The site on this target, an anti-sigma regulatory factor (Ser/Thr protein kinase) from Aquamicrobium, poses a mixed chemical problem. Greasy helical side chains lie among charged and polar ones and beside a loop, so a binder has to cover hydrocarbon without stranding a charge. All structures and binding effects here are computed, and only experiments could confirm them.

Target: MTINAGLKQRFEVEPLLDSIAIIQTAIDRAAAGVLDKRRLFQLNMAVEELMTNVVRHSGTSAAVEVLIQQQPDAFHVELADQGPPFDPFSQAPKPALEAGLEERPIGGLGVHLVQKMLDKVEYRREGGRNLVTLTMNLHGSEHQA

Starting minibinder: MRYENMTKAERKKAKAELWRKILNGDEEALEEFIDTPDDDDLDKFSELRRASGGRFSLLNFIKHEYEESIQ

Predicted starting complex, target first:
């Protein structure tokens, strides 16, 4: 019997765009049977946007810590980078002024869409790290035999 | 569902227009796709992203699908 079947997974990745796939693969595995396809897609796109921001603003090769945690009523992903203070939700979208007419920035979702895709988004600065917590509320437990 | 009552040809046109708008920077079109993505698009994106080792961004997916839609 599992009353609080809390999956808790913590690992580190390099602050590189290639690390996004590592994080998203871990999320896909952890969310299997927990989030539907649409919710999982939205969470993974939020991770892509936020991790792209980390890579662009990191200024360091220090690792990014990833926490994936399932709670009875919520699924959480937290990204902790060791870069200078950077709250992606407090800044205006950057214009793509240096891009040509036919070129658009990769990962140009805008953090405003991240906030709409998720049930809760939180930023904090703690212990020399930027921490962003992404939350998806879980709709009622599945009744599985 | 966005495409629930459309013929195959109507869905192709509607998707092509959606991709075109997103690629032209229409934020409302991007929000519409992200909020209510078609399951087939989700499956395709997941397969392409996995096959590319994760370097196949959402924008690259949309560009790929648009180019396919206008052939």
């Amino acid at each position: 019997m599992t009353i609080n079947a809390g999956l808790k997974q913590r690992f580190e990745v390099e602050p590189l765009l290639d690390s996004i796939a590592i994080i998203q693969t871990a999320i896909d595995r952890a969310a299997a049977g927990v989030l539907d396809k649409r919710r999982l897609f939205q969470l993974n796109m939020a991770v892509e946007e936020l991790m792209t921001n980390v890579v662009r603003h990191s200024g360091t090769s220090a690792a990014v810590e990833v926490l994936i945690q399932q709670q009875p009523d919520a699924f959480h992903v937290e990204l902790a980078d060791q870069g200078p203070p950077f709250d992606p939700f407090s800044q205006a979208p950057k214009p793509a002024l240096e891009a040509g007419l036919e070129e658009r920035p990769i990962g140009g979702l805008g953090v405003h869409l991240v906030q709409k895709m998720l049930d809760k988004v939180e930023y904090r600065r703690e212990g020399g790290r930027n921490l962003v917590t992404l939350t998806m509320n879980l709709h009622g437990s599945e009744h599985q035999a | 569902m966005r495409y629930e009552n459309m013929t195959k040809a109507e869905r192709k046109k509607a998707k092509a227009e959606l991709w075109r708008k997103i690629l032209n920077g229409d934020e409302e079109a991007l929000e519409e796709f992200i909020d209510t993505p078609d399951d087939d698009d989700l499956d395709k994106f997941s397969e392409l992203r996995r096959a590319s080792g994760g370097r196949f961004s959402l924008l690259n997916f949309i560009k790929h699908e648009y180019e396919e839609s206008i052939q």

At the start, binder Leu30 lies against target Leu109 and Leu113, while binder Phe33, Ile34, Pro37, Leu42, Phe45 and Leu58 gather around target Phe41. Each mutant is made from the incumbent, the best design so far, and compared with it.

## Mutant 1: positions 31, 37 and 55

With methionine in place of Glu31, lysine in place of Pro37 and lysine in place of Arg55, the binder is predicted to engage the target far less strongly than the incumbent. No reliable pose emerges, so only the old contacts can be read. Glu31 touches target Leu113 and pairs with Lys116, Pro37 rests on target Arg38 and Phe41, and Arg55 pairs with target Asp18. Losing an acid and adding a base near those basic residues may be costly.

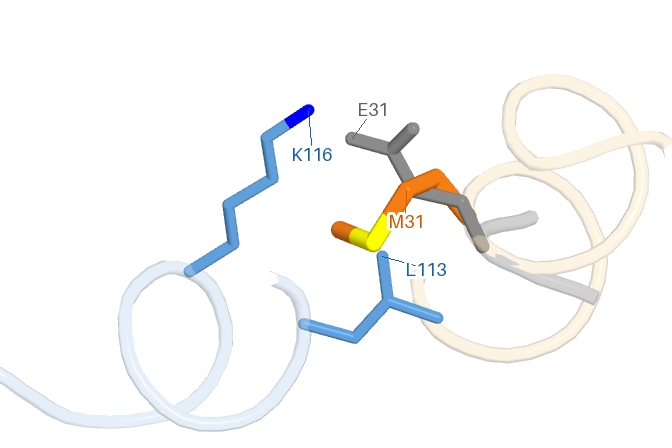
Methionine in place of Glu31 near target Leu113 and Lys116, with the old side chain gray, the new one orange and target residues blue. In every panel, a dashed line is a polar contact in that particular model; the text counts only contacts that most of the models share.

## Mutant 2: positions 35, 37 and 55

Tryptophan in place of Asp35, glutamine in place of Pro37 and asparagine in place of Arg55 destabilize the modelled complex. Trp35 leans on target Gln42, and both it and Gln37 make backbone hydrogen bonds with target Arg38. However, binder positions 33, 34 and 37 all leave target Phe41, and Asn55 only grazes target Asp18. The new bonds apparently cannot repay those losses.

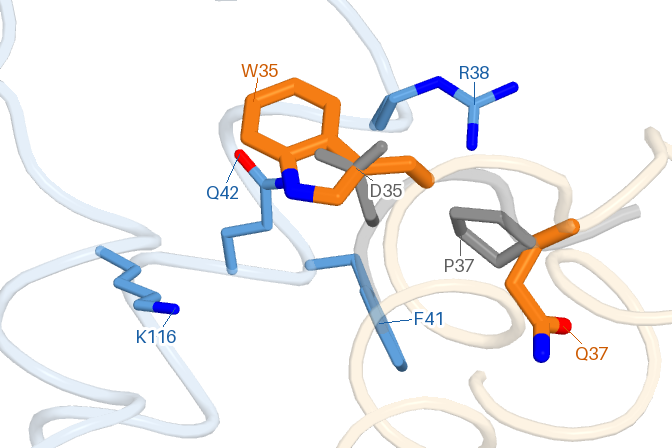
Tryptophan in place of Asp35 and glutamine in place of Pro37, with target Arg38, Phe41, Gln42 and Lys116.

## Mutant 3: positions 37, 49 and 55

With tyrosine in place of Pro37, serine in place of Arg49 and asparagine in place of Arg55, predicted recognition is much poorer. Tyr37 keeps proline's partners, but the shorter Ser49 and Asn55 give up the salt bridges to target Asp28 and Asp18, and the hydrogen bond to target Gln24 goes too. Binder Ile34 and Leu58 also slip off target Phe41, so no single mutation can be blamed.

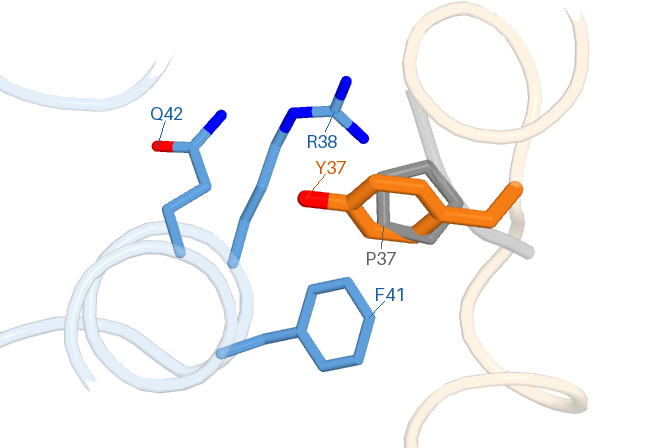
Tyrosine in place of Pro37, with target Arg38, Phe41 and Gln42.

## Mutant 4: positions 49, 55 and 59

With glutamine in place of Arg49, glutamate in place of Arg55 and isoleucine in place of Leu59, predicted binding weakens. Gln49 preserves the hydrogen bond to target Gln24 but, being neutral, cannot form a salt bridge with Asp28. Glu55 puts a negative charge beside target Asp18, probably turning attraction into repulsion. Ile59 sits more firmly on target Arg104, seemingly too little to compensate.

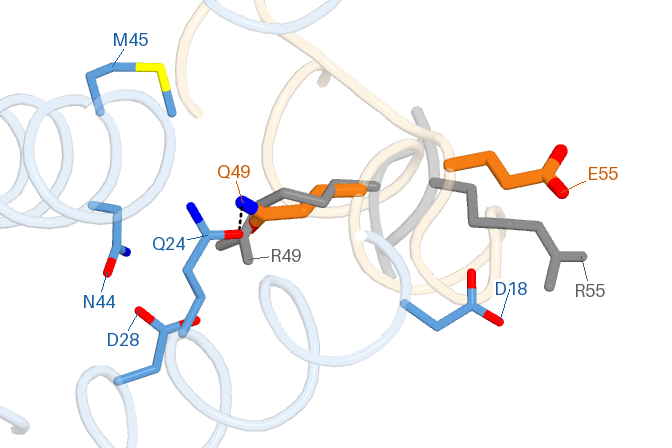
Glutamine in place of Arg49 and glutamate in place of Arg55, with target Asp18, Gln24 and Asp28.

## Mutant 5: position 58

Glutamate in place of Leu58 hurts computed binding. Leu58, in helix 4, covers target Phe41 and Met45. Glu58 still reaches both and hydrogen-bonds to target Asn44, but the pose shifts and binder Ile34 loses target Phe41. A carboxylate gives up favorable hydration when buried, which likely makes it a poor fit for this greasy patch.

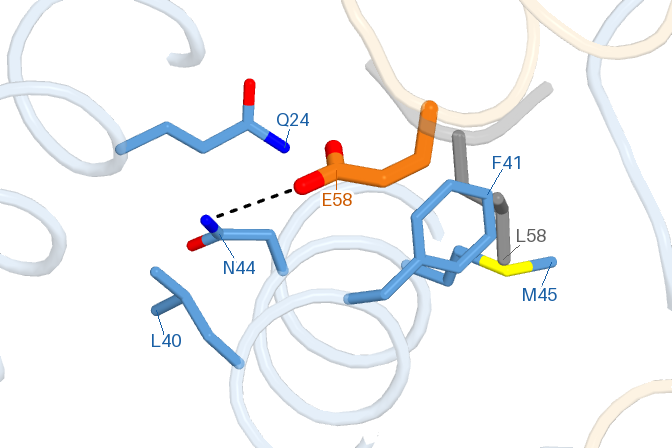
Glutamate in place of Leu58 near target Phe41, Asn44 and Met45, with the old binder laid onto the new pose.

## Mutant 6: position 34

With histidine in place of Ile34, the binder is expected to engage the target much less strongly. Ile34, in helix 2, lies against target Phe41 and Met117 and makes a backbone hydrogen bond with Gln42. The mutant yields no trustworthy pose. A plausible cause is that histidine's polar ring finds no suitable partners on this nonpolar surface.

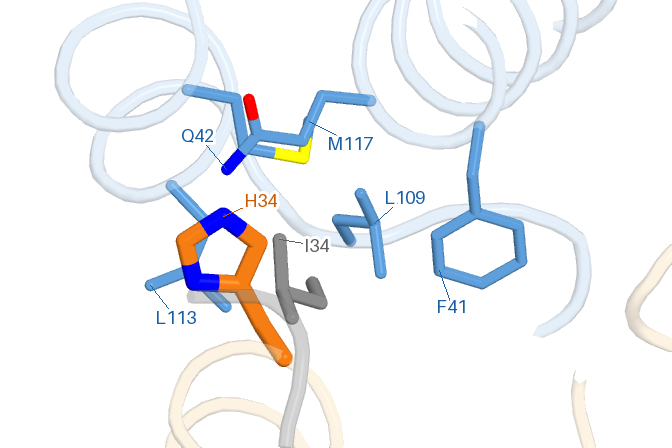
Histidine in place of Ile34, with target Phe41, Gln42, Leu113 and Met117.

## Mutant 7: positions 39, 45 and 59

Tryptophan in place of Asp39, isoleucine in place of Phe45 and aspartate in place of Leu59 are predicted to destabilize the complex. Trp39 settles against target Lys37, and Asp59 pairs with target Arg104 and touches Ile106. But the smaller Ile45 no longer reaches target Met45, and binder Leu58 loses target Phe41. Thinner central packing may outweigh the gains at the edge.

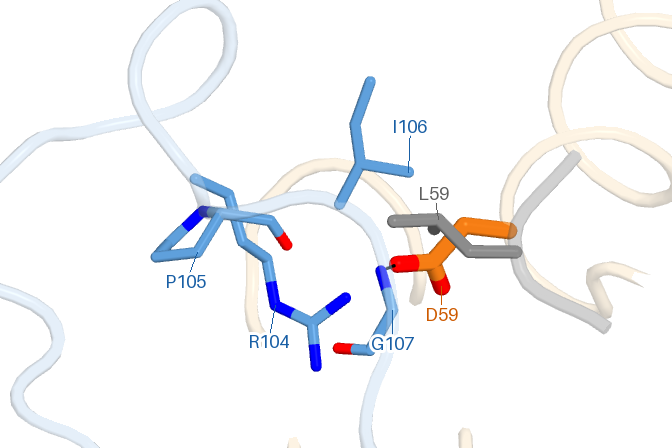
Aspartate in place of Leu59, with target Arg104, Pro105 and Ile106.

## Mutant 8: position 58

With proline in place of Leu58, modelled recognition is poorer. Pro58 touches target Phe41, Asn44 and Met45, yet the pose moves: binder Ile34 and Pro37 leave target Phe41, and binder Phe45 leaves target Met45. Proline is short and constrains the backbone. Since glutamate fails here too, leucine's shape probably matters along with its hydrophobicity.

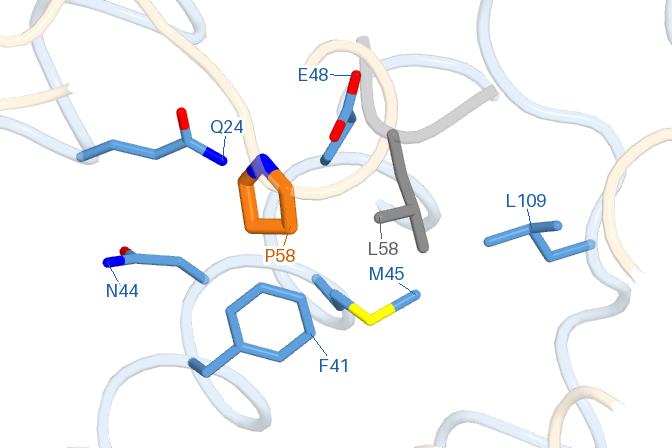
Proline in place of Leu58, with target Phe41, Asn44, Met45 and Glu48.

## Mutant 9: position 34

With phenylalanine in place of Ile34, predicted binding holds about steady. The larger ring keeps isoleucine's contacts and adds target Met45 and Leu113, while binder Leu30 loses target Leu109 and binder Pro37 loses target Phe41. Set beside histidine, this suggests that a ring is acceptable if nonpolar, though its bulk may displace neighbors.

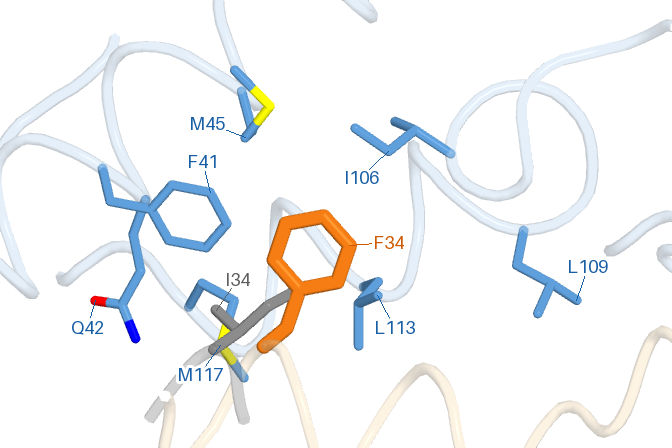
Phenylalanine in place of Ile34, with target Phe41, Met45, Leu113 and Met117.

## Mutant 10: position 33

Methionine in place of Phe33 hurts predicted binding. Phe33 meets target Phe41 ring to ring, whereas Met33 makes no lasting contact with the target. A flexible chain presumably cannot stand in for the flat aromatic face, whether against the target or within the binder's fold.

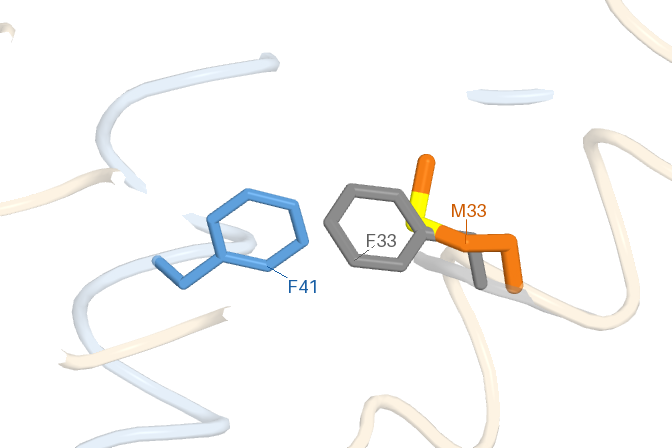
Methionine in place of Phe33, beside target Phe41.

## Mutant 11: positions 36, 49 and 55

With arginine in place of Thr36, valine in place of Arg49 and methionine in place of Arg55, the modelled binder engages the target less strongly. Arg36 goes from no steady contact to brushing target Arg38, a like charge. Val49 loses target Gln24 and Asp28, and Met55 only skims target Leu17, Asp18 and Ile106. Nonpolar side chains seem to earn little at this acidic edge.

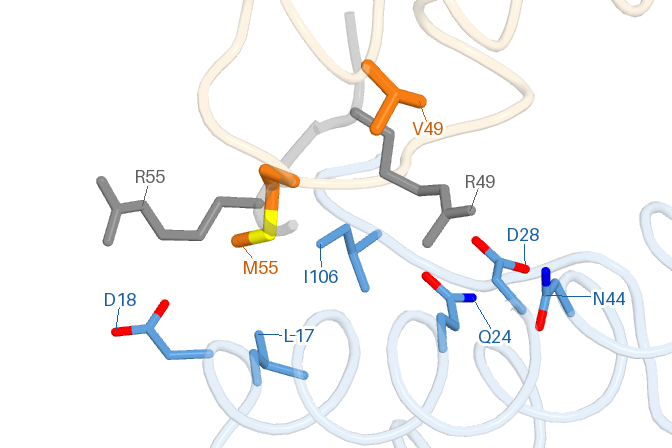
Methionine in place of Arg55 and valine in place of Arg49, with target Leu17, Asp18, Gln24 and Asp28.

## Mutant 12: positions 25, 43 and 55

Glutamate in place of Gly25, tyrosine in place of Asp43 and histidine in place of Arg55 destabilize the computed complex. Position 25 merely trades a faint contact with target Arg104 for faint ones with Gly100 and Leu101. Tyr43 abandons the salt bridge to target Lys37, and His55 holds target Asp18 by a hydrogen bond instead of an ion pair. The lost charge pairing is a likely cost.

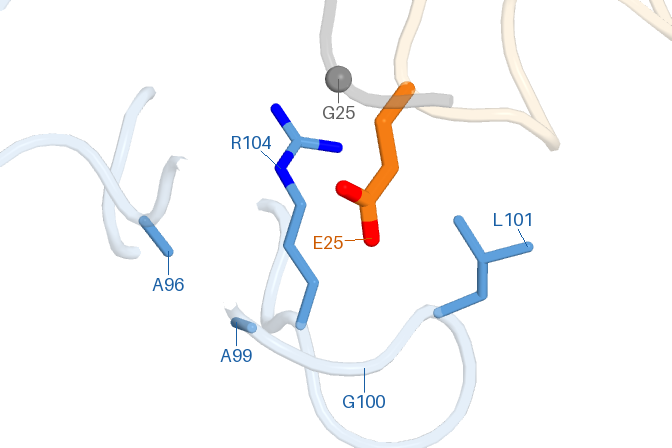
Glutamate in place of Gly25, with target Gly100, Leu101 and Arg104.

## Mutant 13: position 42

With methionine in place of Leu42, predicted recognition is about equal to the incumbent's. Met42, in helix 3, keeps target Lys37 and Phe41 and extends to Arg38, while binder Ile34 and Leu58 lose target Phe41. The changes may roughly cancel, and the position seems to tolerate different nonpolar shapes.

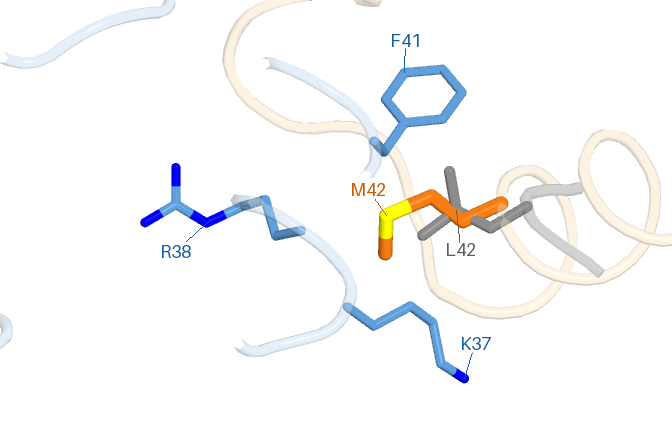
Methionine in place of Leu42, with target Lys37, Arg38 and Phe41.

## Mutant 14: position 56

With leucine in place of Phe56, predicted binding improves, and this mutant becomes the incumbent. Neither side chain at this loop position touches the target consistently, so direct contacts do not explain the gain. Elsewhere, binder Arg49 pairs with target Glu48, Leu59 meets target Leu109 and Glu31 lies against target Lys116, although Phe33 leaves target Phe41. The smaller residue may let the neighboring helices settle differently.

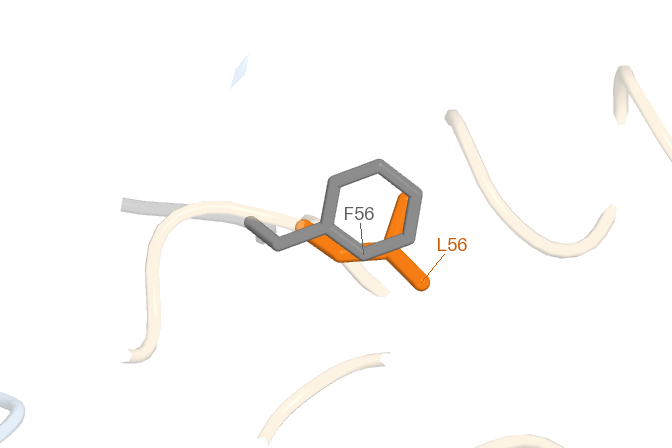
Leucine in place of Phe56, with no target residue close enough to be drawn.

## Mutant 15: positions 24, 34 and 42

Alanine in place of Asn24, leucine in place of Ile34 and isoleucine in place of Leu42 together help predicted binding, and all three join Leu56 in the new incumbent. Position 24 stays off the target. In the Leu56 design, Ile34 has only target Met117 and the backbone bond with Gln42; Leu34 adds Phe41 and Leu113. Ile42 retains target Lys37 and Phe41, and binder Asp39 and Asp43 close in on that lysine. Fuller packing is a plausible reason, but no mutation is tested alone.

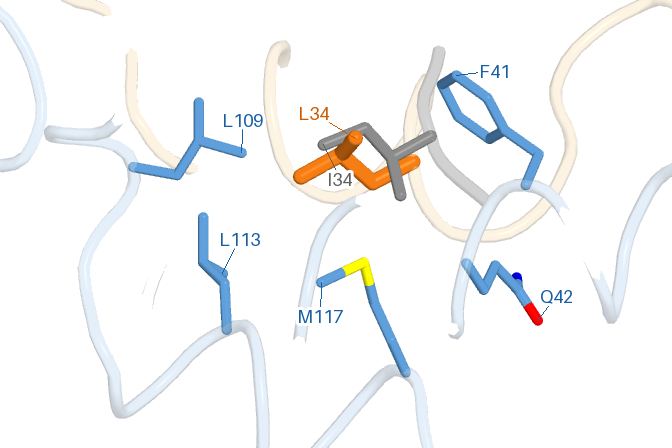
Leucine in place of Ile34, with target Phe41, Gln42, Leu113 and Met117.

## Mutant 16: position 37

With valine in place of Pro37, the binder is predicted to engage the target far less strongly than the incumbent. Val37 keeps target Arg38 and Phe41 and adds a backbone hydrogen bond with Arg38. Yet the pose shifts, pulling binder Leu30 off target Leu97, Leu34 off target Phe41 and Asp43 away from target Lys37. Proline's rigidity probably sets the loop that positions helices 2 and 3.

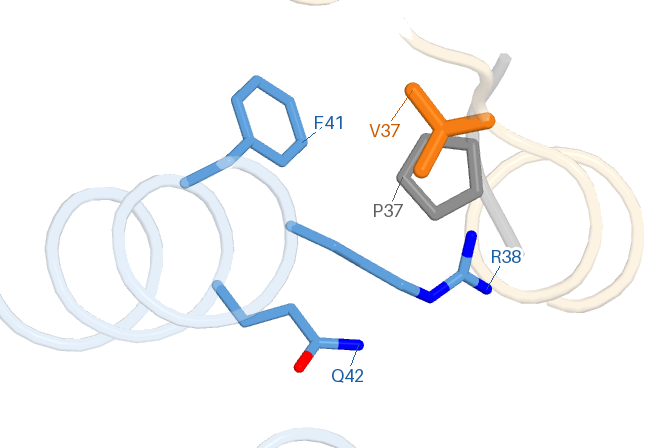
Valine in place of Pro37, with target Arg38, Phe41 and Gln42.

## Mutant 17: positions 1, 37 and 60

Serine in place of Met1, valine in place of Pro37 and glutamine in place of Asn60 destabilize the modelled complex. Position 1 stays clear of the target. Val37 keeps proline's partners, but binder Leu34 again loses target Phe41, and the longer Gln60 drops the hydrogen bond to the backbone of target Arg104. The contacts do not explain why the penalty is milder than with valine alone.

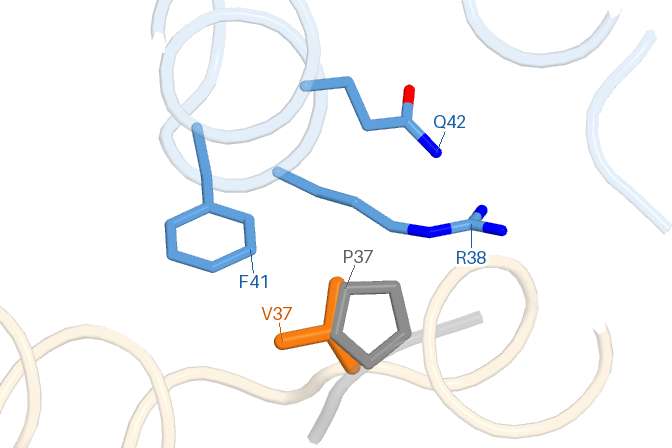
Valine in place of Pro37, shown with target Arg38, Phe41 and Gln42.

## The overall best design

Mutant 15 is the best, carrying Ala24, Leu34, Ile42 and Leu56. It is predicted to bind far better than the start, and its modelled interface is confident.

Final sequence: MRYENMTKAERKKAKAELWRKILAGDEEALEEFLDTPDDDDIDKFSELRRASGGRLSLLNFIKHEYEESIQ

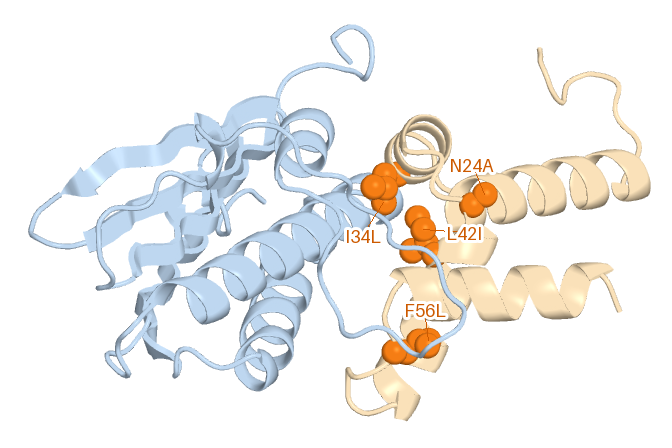
The final complex, with the target pale blue, the binder pale orange and side chains that differ from the start as orange spheres.

## What this target wants

The predictions favor a nonpolar collar around target Phe41: leucine at binder position 34, a chain such as isoleucine at 42, phenylalanine at 45 and leucine at 58, the last two also covering target Met45. Binder Leu30 and Leu34 extend this cover to target Leu113. Proline is favored at 37, phenylalanine over methionine at 33, and leucine over phenylalanine at 56, where the effect seems indirect.

At the rim, the models favor complementary partners: binder Glu31 with target Lys116, Asp43 with target Lys37, Arg49 with a nearby target acid, and Ser57 and Asn60 with the backbone of target Arg104. Every mutant that replaces Arg49 or Arg55 fares worse, but always with other mutations present, and Arg55 is not among the final contacts.

The predictions argue against histidine at 34, glutamate or proline at 58, and trading the packing around target Phe41 for extra hydrogen bonds or salt bridges.